# An antibody Fv on the strands of a VOC family protein

The starting design is an antibody Fv set against a VOC family protein from Puniceicoccales, possibly one domain of a longer chain. Residues are numbered sequentially along the heavy chain (HC), light chain (LC) and target, not by an antibody convention.

Target: MKNLKAVIPVIHSTNIEVSLQYYCEGLGFTKEWDYCQGEGTERVTYVGLQLEGIWIHLSSFSGDGVTGSVTAFAVSDVDALFSKFQSNKIEVGLEPCDQSWGNREMYLNDPDGNHLRFIQEK

Starting design: VH: EVQLVESGGGVVQPGGSLRLSCVASGFDVFFYGINWVRQAPGKGLEWVAFVNGAIDKKYYAESVRGRFTISRDDSKNTVFLQMDSLRPEDTAIYYCAKLSSPSSSSTSSSVLAHWGQGTLVTVSS VL: QSALTQPASVSGSPGQSITISCTGTTSDVKSLKGVSWYQQHPGKAPKAIIFDVSKRPSGISNRFSGSKFGNTASLTISGLQAEDEADYYCAARGRNNYWLFGGGTKVTVL

Predicted starting complex, target first:
């Protein structure tokens, strides 16, 4: 019986508002839901983000890891993604380049120093 | 294709209970938030309840808090609304609705893009 | 009293443009940053026609447009047609993902 449904990376954020601007406005993720401690106007501390059916979570809870994580995304066209990110003024640490192990890869750092890798197998 | 099918509506006396089901296909309820929205005859839309995706946090309108319970069964891709202590003012068509994911939009841009056909709940003596 | 205020009804003749207002009155909805609009024909489920103030879901006619100024969002239907006769709801999403709907506007095509 298949019980596992997916892997959802939980990326630690020190400022959810800044991270949401980066991931949603910059990278094109959609915030599908959030969680706020307390009723009404309390600060958002956890969010569910989705892009093309791929899910990540952002968390500011102290028990949900630390900054500096590495998340790799398998993509079909890293150059197209680079163009989109550039048009959204996202700073790209490693622009798409061919690696000696056979992939074409692009690397970003989010506002908290978490590493995002976009990997196109060639 | 995304589809949502509500069931479990019916006629019940005040103080009674009903359990509504929302069966989803074309997406996984484990990841997406699912809302219940109701509409009394001749009236407008009223949000009732919401459950987060994987975090399973539940939210209720004040008018139903303590009487209604939202839950889900991920193995059946189904969300439930258990309605207890029903009142005549709970008479409505109950819809379940899935949030959509518009690309590259602001974080406040979620929309209820997919709706079921609704199930009628009538509370009368 | 709703946190989102809409007129009860708006009417127009075929070919005209009409505008439906939606005014936020509480702190959760006052900015109207993520207003969406829903069309509902009698006996049918609601259908999203505008999201994020001004964007249209796939398949929605460009006769429908949305805008915002201050605490008021607007839905404009240009080139009014008989099939546009329906109820229209604005909605905003608060923190912790609850939804607030306006009271609805009945559009009548004369």
């Amino acid at each position: 019986m298949k019980n596992l449904k997916a892997v959802i990376p939980v990326i630690h954020s020190t400022n959810i508002e800044v991270s949401l601007q980066y991931y949603c406005e910059g990278l094109g993720f959609t915030k599908e839901w959030d969680y706020c401690q307390g009723e009404g106007t309390e600060r958002v501390t956890y969010v569910g983000l989705q892009l093309e059916g791929i899910w990540i979570h952002l968390s500011s809870f102290s028990g949900d890891g630390v900054t500096g994580s590495v998340t790799a995304f398998a993509v079909s066209d890293v150059d197209a993604l680079f163009s989109k990110f550039q048009s959204n003024k996202i700073e790209v640490g490693l622009e798409p380049c061919d690696q000696s192990w056979g992939n074409r890869e692009m690397y970003l750092n989010d506002p908290d120093g978490n590493h995002l890798r976009f990997i196109q197998e060639k | 294709e995304v589809q949502l099918v509500e069931s479990g509506g019916g006629v019940v006396q005040p103080g009674g209970s009903l359990r509504l089901s929302c069966v989803a296909s074309g997406f996984d309820v484990f990841f997406y938030g699912i809302n219940w929205v109701r509409q009394a005859p001749g009236k407008g839309l009223e949000w009732v309840a919401f459950v987060n995706g994987a975090i399973d946090k539940k939210y209720y309108a004040e008018s139903v808090r303590g009487r209604f319970t939202i839950s889900r069964d991920d193995s059946k891709n189904t969300v439930f609304l258990q309605m207890d202590s029903l009142r005549p003012e709970d008479t409505a068509i109950y819809y379940c609705a899935k949030l959509s994911s518009p690309s590259s939009s602001s974080t406040s841009s979620s929309v209820l893009a997919h709706w079921g056909q609704g199930t009628l709940v009538t509370v009368s003596s | 009293q709703s946190a989102l205020t809409q007129p009860a009804s708006v009417s127009g003749s075929p070919g005209q443009s009409i505008t439906i207002s939606c005014t936020g009155t509480t702190s959760d909805v006052k900015s109207l940053k993520g207003v969406s609009w829903y069309q509902q024909h009698p006996g049918k489920a609601p259908k999203a026609i505008i999201f994020d103030v001004s964007k249209r879901p796939s398949g929605i006619s460009n006769r429908f447009s949305g805008s915002k100024f201050g605490n008021t969002a607007s839905l404009t239907i240009s080139g009014l047609q008989a099939e546009d006769e329906a109820d229209y709801y604005c909605a905003a999403r608060g923190r912790n993902n609850y939804w607030l709907f306006g009271g609805g506007t009945k559009v009548t095509v004369l």

HC Phe50, Asn52 and Ile55 gather around target Trp33, on a strand, while HC Phe31 lies against target Ala6, Ile8 and Trp55. CDR-H3 reaches a helix at target Leu20 and Cys24, and CDR-L3 hydrogen-bonds to target Glu32 and Asp34. All structures and outcomes here come from computation, not measurement.

## The CDR3 loops and their surroundings

Round 1. With HC Pro102→Val, HC Ser104→Asp and LC Arg95→Ser in place, the target is predicted to be engaged better than by the starting design. LC residue 95 gives up packing on target Thr41 for a backbone hydrogen bond to target Arg43. Removing a positive charge near that arginine may help, but no mutation is isolated. HC Val102 makes no steady contact, and HC Asp104 grazes target Thr30. Target Lys5 switches its salt bridge from HC Asp28 to HC Asp74 and gains packing from HC Phe30. All three mutations enter the running best.

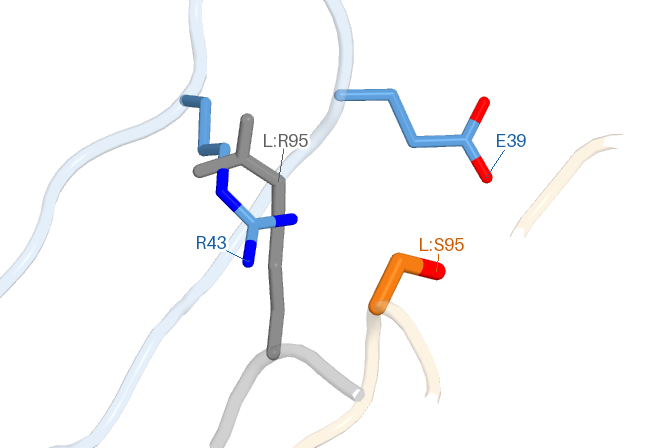
LC Arg95→Ser near target Glu39 and Arg43, with the old binder laid onto the new pose (old side chain gray, new orange, target residues blue). Only one of the repeated predictions is pictured each time, with dashes for its possible hydrogen bonds; a bond that most other predictions lack is treated as absent in the text.

Round 2. The HC Lys98→Phe variant is predicted to bind about as strongly as the running best. The lysine only brushes target Glu32, and the phenylalanine has no steady partner, although HC Ser101 gains hydrogen bonds to that glutamate. The positive charge seems dispensable, but the mutation is not kept.

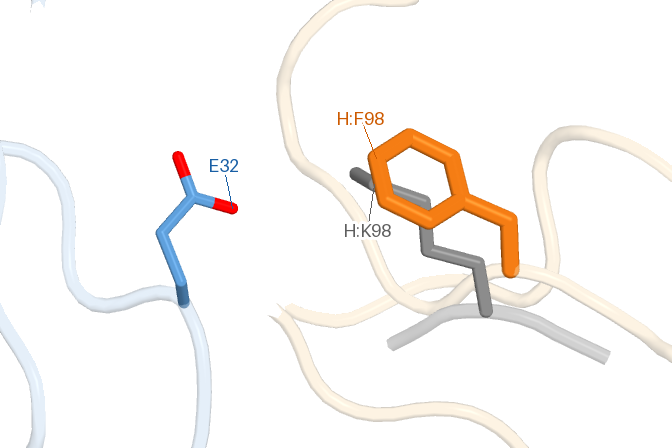
HC Lys98→Phe with target Glu32.

Round 3. Our model suggests that HC Ser108→Met leaves recognition essentially unchanged. Where serine skims target Lys31, methionine bonds to it through the backbone and packs against target Leu20 and Cys24. Yet LC Ser95 loses its bond to target Arg43, and LC Asn97 its packing on target Cys36. Gains and losses may cancel, and the running best stands.

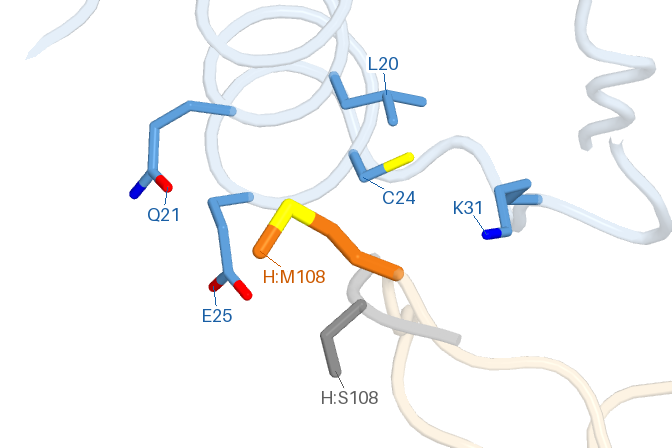
HC Ser108→Met with target Leu20, Gln21, Cys24, Glu25 and Lys31.

Round 4. Following HC Leu99→Arg and LC Asn97→Arg, the binder is predicted to bind more weakly. HC residue 99 leaves target Trp33 and brings a positive charge near target Lys31. LC Arg97 gains a salt bridge to target Asp34 but loses the asparagine's packing on target Tyr35 and bond to the target Cys36 backbone. Repulsion and lost contacts plausibly outweigh the new ion pair. Neither mutation is kept.

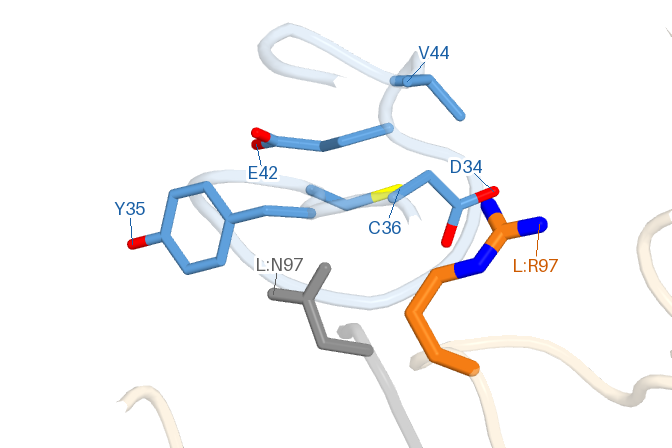
LC Asn97→Arg with target Asp34, Tyr35, Cys36, Glu42 and Val44.

Round 5. HC Gly53→Phe, HC Val102→Pro and LC Gly94→Ala probably leave the binder binding far less tightly, as modelled. No reliable pose emerges, and the set is discarded. The starting design accommodates HC Pro102, so suspicion falls on the glycines. HC Gly53 lies beside target Trp33, perhaps with no room for a ring, while LC Gly94 has no steady contact but may permit a particular loop shape.

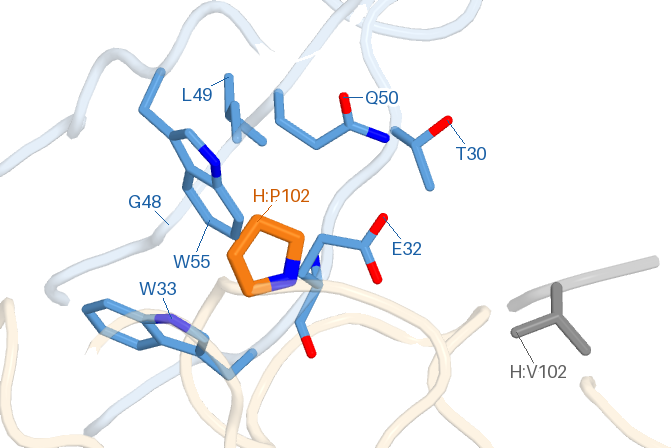
HC Val102→Pro, the variant laid onto the earlier pose, with target Thr30, Glu32, Trp33, Gln50 and Trp55.

Round 6. The computed outcome of HC Ser110→Leu is an improvement in engagement. Serine makes only glancing contact with target residues 31 to 34, whereas leucine settles against Lys31, Glu32 and Trp33. Charged side chains have nonpolar stems, which leucine can presumably cover. HC Tyr59 and LC Tyr98 gain hydrogen bonds to the target backbone as LC Ser95 and Asn97 lose theirs, and LC Arg93 nears the like charge of target Lys31. The leucine is carried forward.

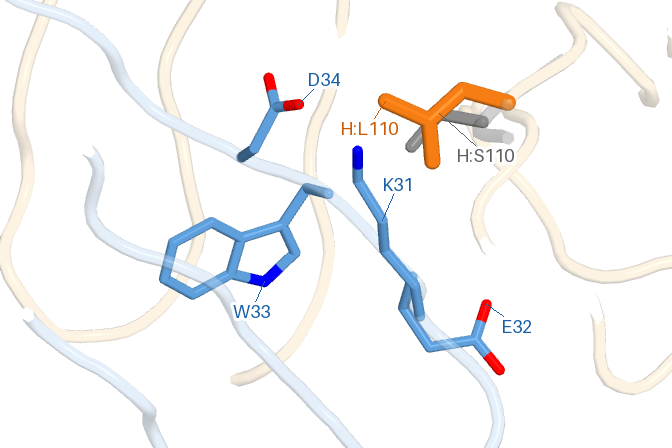
HC Ser110→Leu with target Lys31, Glu32, Trp33 and Asp34.

## Around target Trp33 and Trp55

Round 7. With HC Phe31→Asp and HC Leu99→Arg in place, predicted engagement is far worse than for the running best. The complex cannot be placed with confidence. The original residues cover target Ala6, Ile8, Trp55 and Trp33, and burying charges against such nonpolar surfaces is likely costly. Both mutations are dropped.

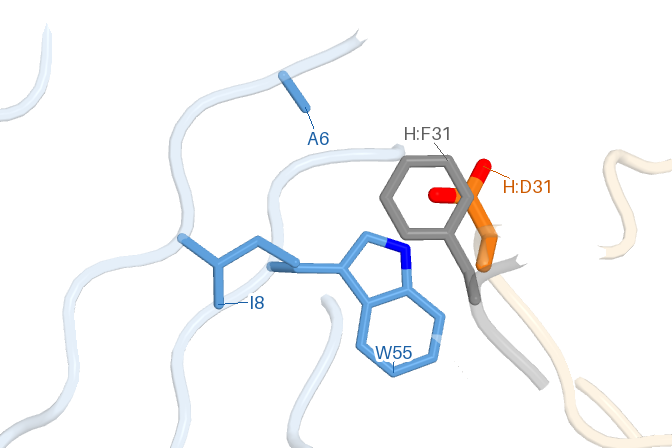
HC Phe31→Asp with target Ala6, Ile8 and Trp55.

Round 8. The HC Phe31→Ile, HC Phe50→Ala variant appears, in the model, to bind far less strongly than the running best. It too lacks a trustworthy pose and is set aside. Isoleucine is hydrophobic but may not replace a flat ring against target Trp55. HC Phe50 now only brushes target Trp33 and Asp34, yet it may support the neighbouring loops, so either change could be responsible.

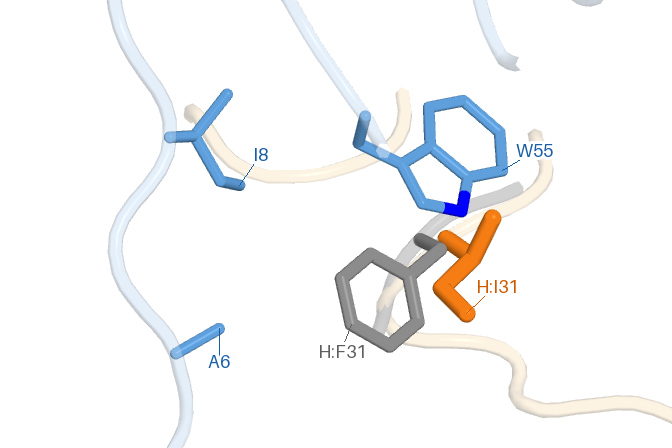
HC Phe31→Ile, the variant laid onto the earlier pose, with target Ala6, Ile8 and Trp55.

Round 9. Our model suggests that HC Tyr32→Ala, Ser101→Asn and Ser106→Leu together hinder recognition. HC Asn101 and Leu106 turn light touches into packing on target Glu32 and Glu25, respectively, and HC Lys98 forms a salt bridge with that Glu32. Alanine, however, gives up the tyrosine's packing on target Glu32 and Trp55, which may be the greater loss. The running best stays.

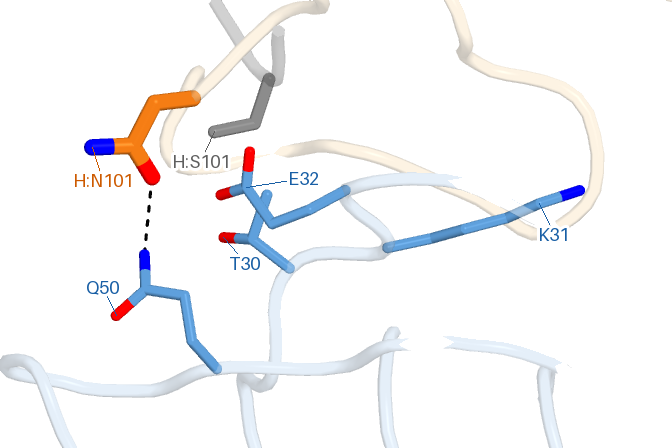
HC Ser101→Asn with target Thr30, Lys31, Glu32 and Gln50.

Round 10. Following HC Phe50→Lys, Ile55→Leu and Ser100→Asn, modelled binding is much weaker. No dependable pose remains, and nothing is kept. Lysine would put a charge near target Trp33, leucine could alter the isoleucine's fit against target Trp33 and Tyr46, and asparagine adds bulk beside target Glu32. Their separate effects are unknown.

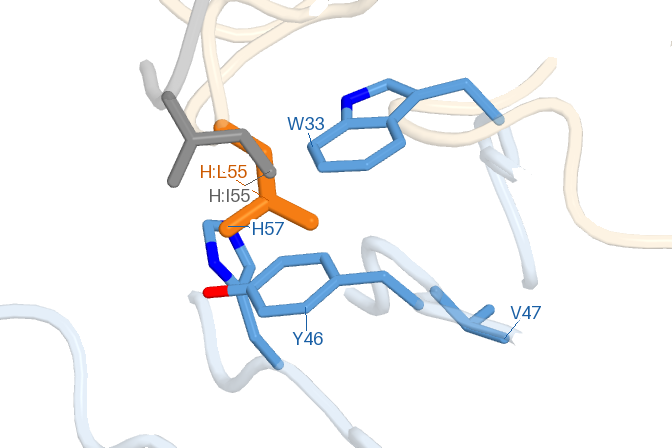
HC Ile55→Leu, the variant laid onto the earlier pose, with target Trp33, Tyr46, Val47 and His57.

## The central strand and the Lys5 loop

Round 11. HC Ser105→Phe, Ser106→Asp and Leu110→Tyr are expected to leave the binder binding less tightly. The first two lose faint contacts with target Thr30 and Glu25. HC Tyr110 still meets target Lys31 and adds packing and a hydrogen bond at target Asp34, but no longer packs on target Glu32 or Trp33. That may be a poor exchange, and the set is dropped.

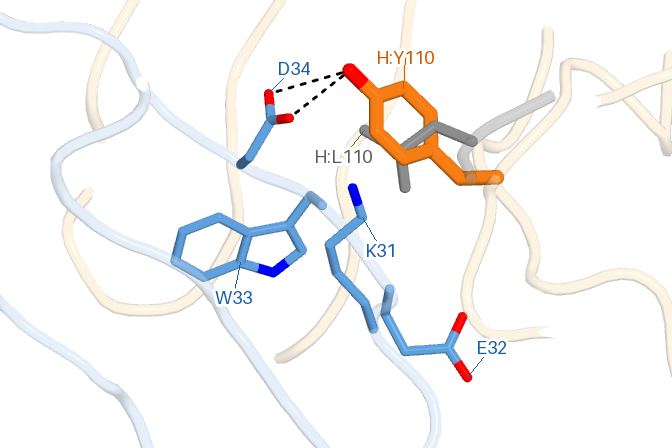
HC Leu110→Tyr with target Lys31, Glu32, Trp33 and Asp34.

Round 12. For HC Phe30→Asp, the computed outcome is a loss of engagement. Packing against target Lys5 becomes a salt bridge to it. An exposed ion pair competes with water, and HC Asp74 already partners this lysine, so a ring against its stem is perhaps worth more. The phenylalanine stays.

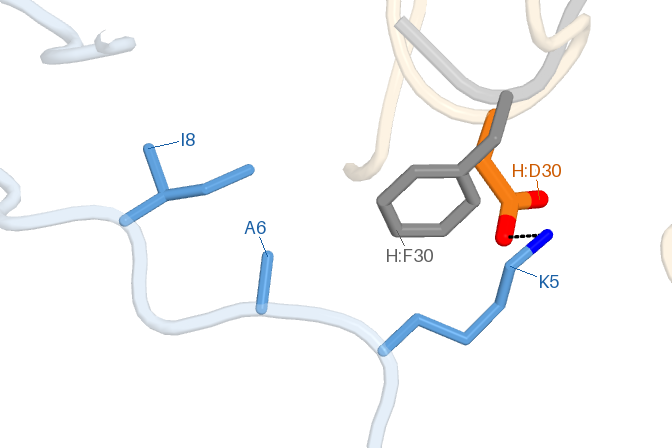
HC Phe30→Asp with target Lys5, Ala6 and Ile8.

Round 13. With HC Leu99→Val, Ser105→Thr and Leu110→Val in place, the target is predicted to be engaged less well than by the running best. HC Val99 still rests on target Trp33, and HC Thr105 grazes target Glu25. HC Val110 packs only on target Lys31, suggesting it is too short to span the strand, and HC Tyr59 loses its bond to target Cys36. None is kept.

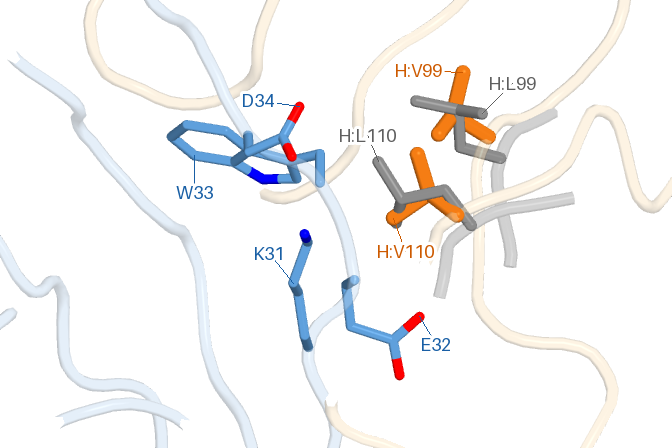
HC Leu110→Val and Leu99→Val with target Lys31, Glu32, Trp33 and Asp34.

## CDR-H1 and CDR-H2 along the strand

Round 14. The HC Lys57→Arg variant seems, by prediction, to bind about as strongly as the running best. Both long, positive side chains lie against target Tyr35, apparently doing the same job. Lysine is retained.

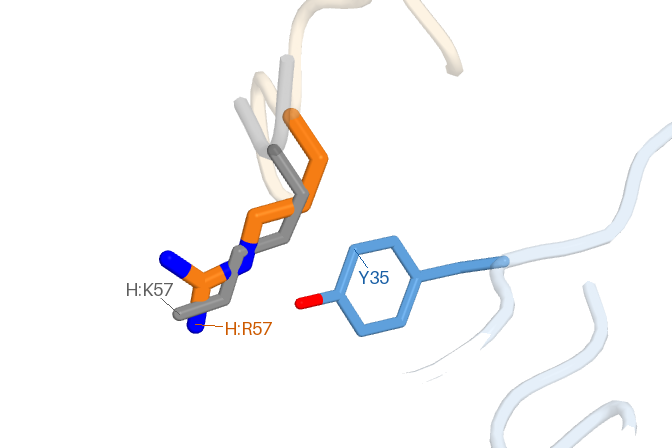
HC Lys57→Arg with target Tyr35.

Round 15. Our model suggests that HC Gly33→Pro and Ala54→Ser together enhance recognition. Proline packs against target Trp33, which glycine only skims, and may also stiffen its loop. Serine keeps the alanine's light contacts with target Ile8 and His57 and adds one with Trp33. The pose shifts: HC Ile55 moves from target Tyr46 to Tyr35, LC Ser95 regains target Arg43, and HC Tyr59 lets go of target Cys36. One like-charge encounter disappears, at target Lys31, and another arises between HC Arg72 and target Lys5. The credit cannot be divided, and both mutations are kept.

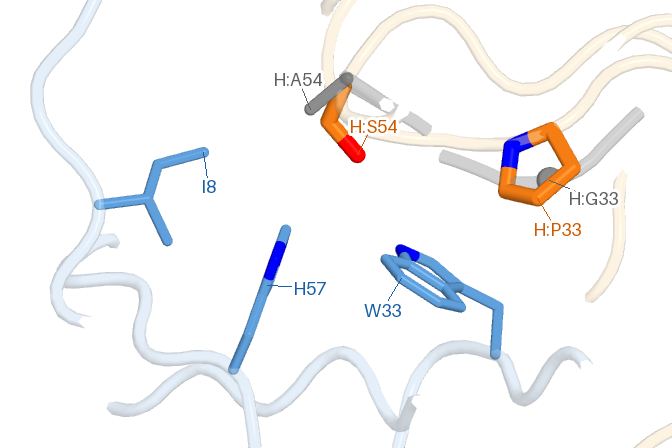
HC Ala54→Ser and Gly33→Pro with target Ile8, Trp33 and His57.

## What the target asks of a binder

The best design overall combines the mutations of rounds 1, 6 and 15. Its interface is confidently modelled, and its predicted binding is far better than at the start.

Final design: VH: EVQLVESGGGVVQPGGSLRLSCVASGFDVFFYPINWVRQAPGKGLEWVAFVNGSIDKKYYAESVRGRFTISRDDSKNTVFLQMDSLRPEDTAIYYCAKLSSVSDSSTSSLVLAHWGQGTLVTVSS VL: QSALTQPASVSGSPGQSITISCTGTTSDVKSLKGVSWYQQHPGKAPKAIIFDVSKRPSGISNRFSGSKFGNTASLTISGLQAEDEADYYCAARGSNNYWLFGGGTKVTVL

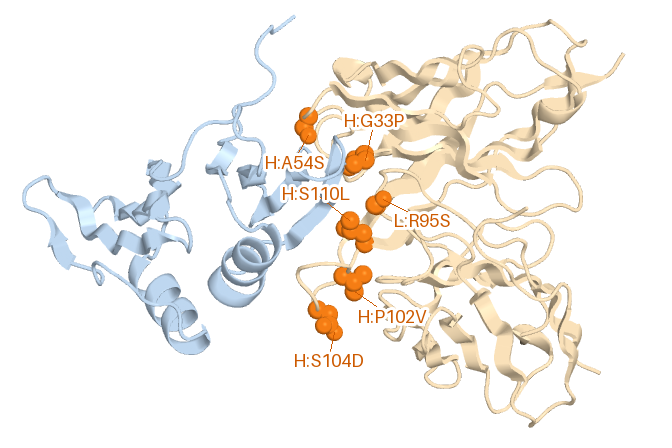
The final complex, target pale blue and binder pale orange, with side chains that differ from the start as orange spheres.

The predictions favor close, largely nonpolar packing around target Trp33, supplied by HC Pro33, Asn52, Ile55 and Leu110. Leucine at HC 110 is the best-supported single gain, spanning target Lys31 to Trp33 as serine, valine and tyrosine do not. Aromatic rings appear preferred at HC 31 and 32, against target Trp55, and at HC 50, though these were changed only in combinations. Target Lys5 is better served by phenylalanine than aspartate at HC 30, and target Tyr35 accepts lysine or arginine at HC 57. Small polar residues at LC 95 and 97 provide hydrogen bonds to target Arg43 and Cys36.

The predictions argue against charges at HC 31, 50 and 99 and, more tentatively, bulk at HC 53. Above all, they discourage trading established packing for a new salt bridge or hydrogen bond.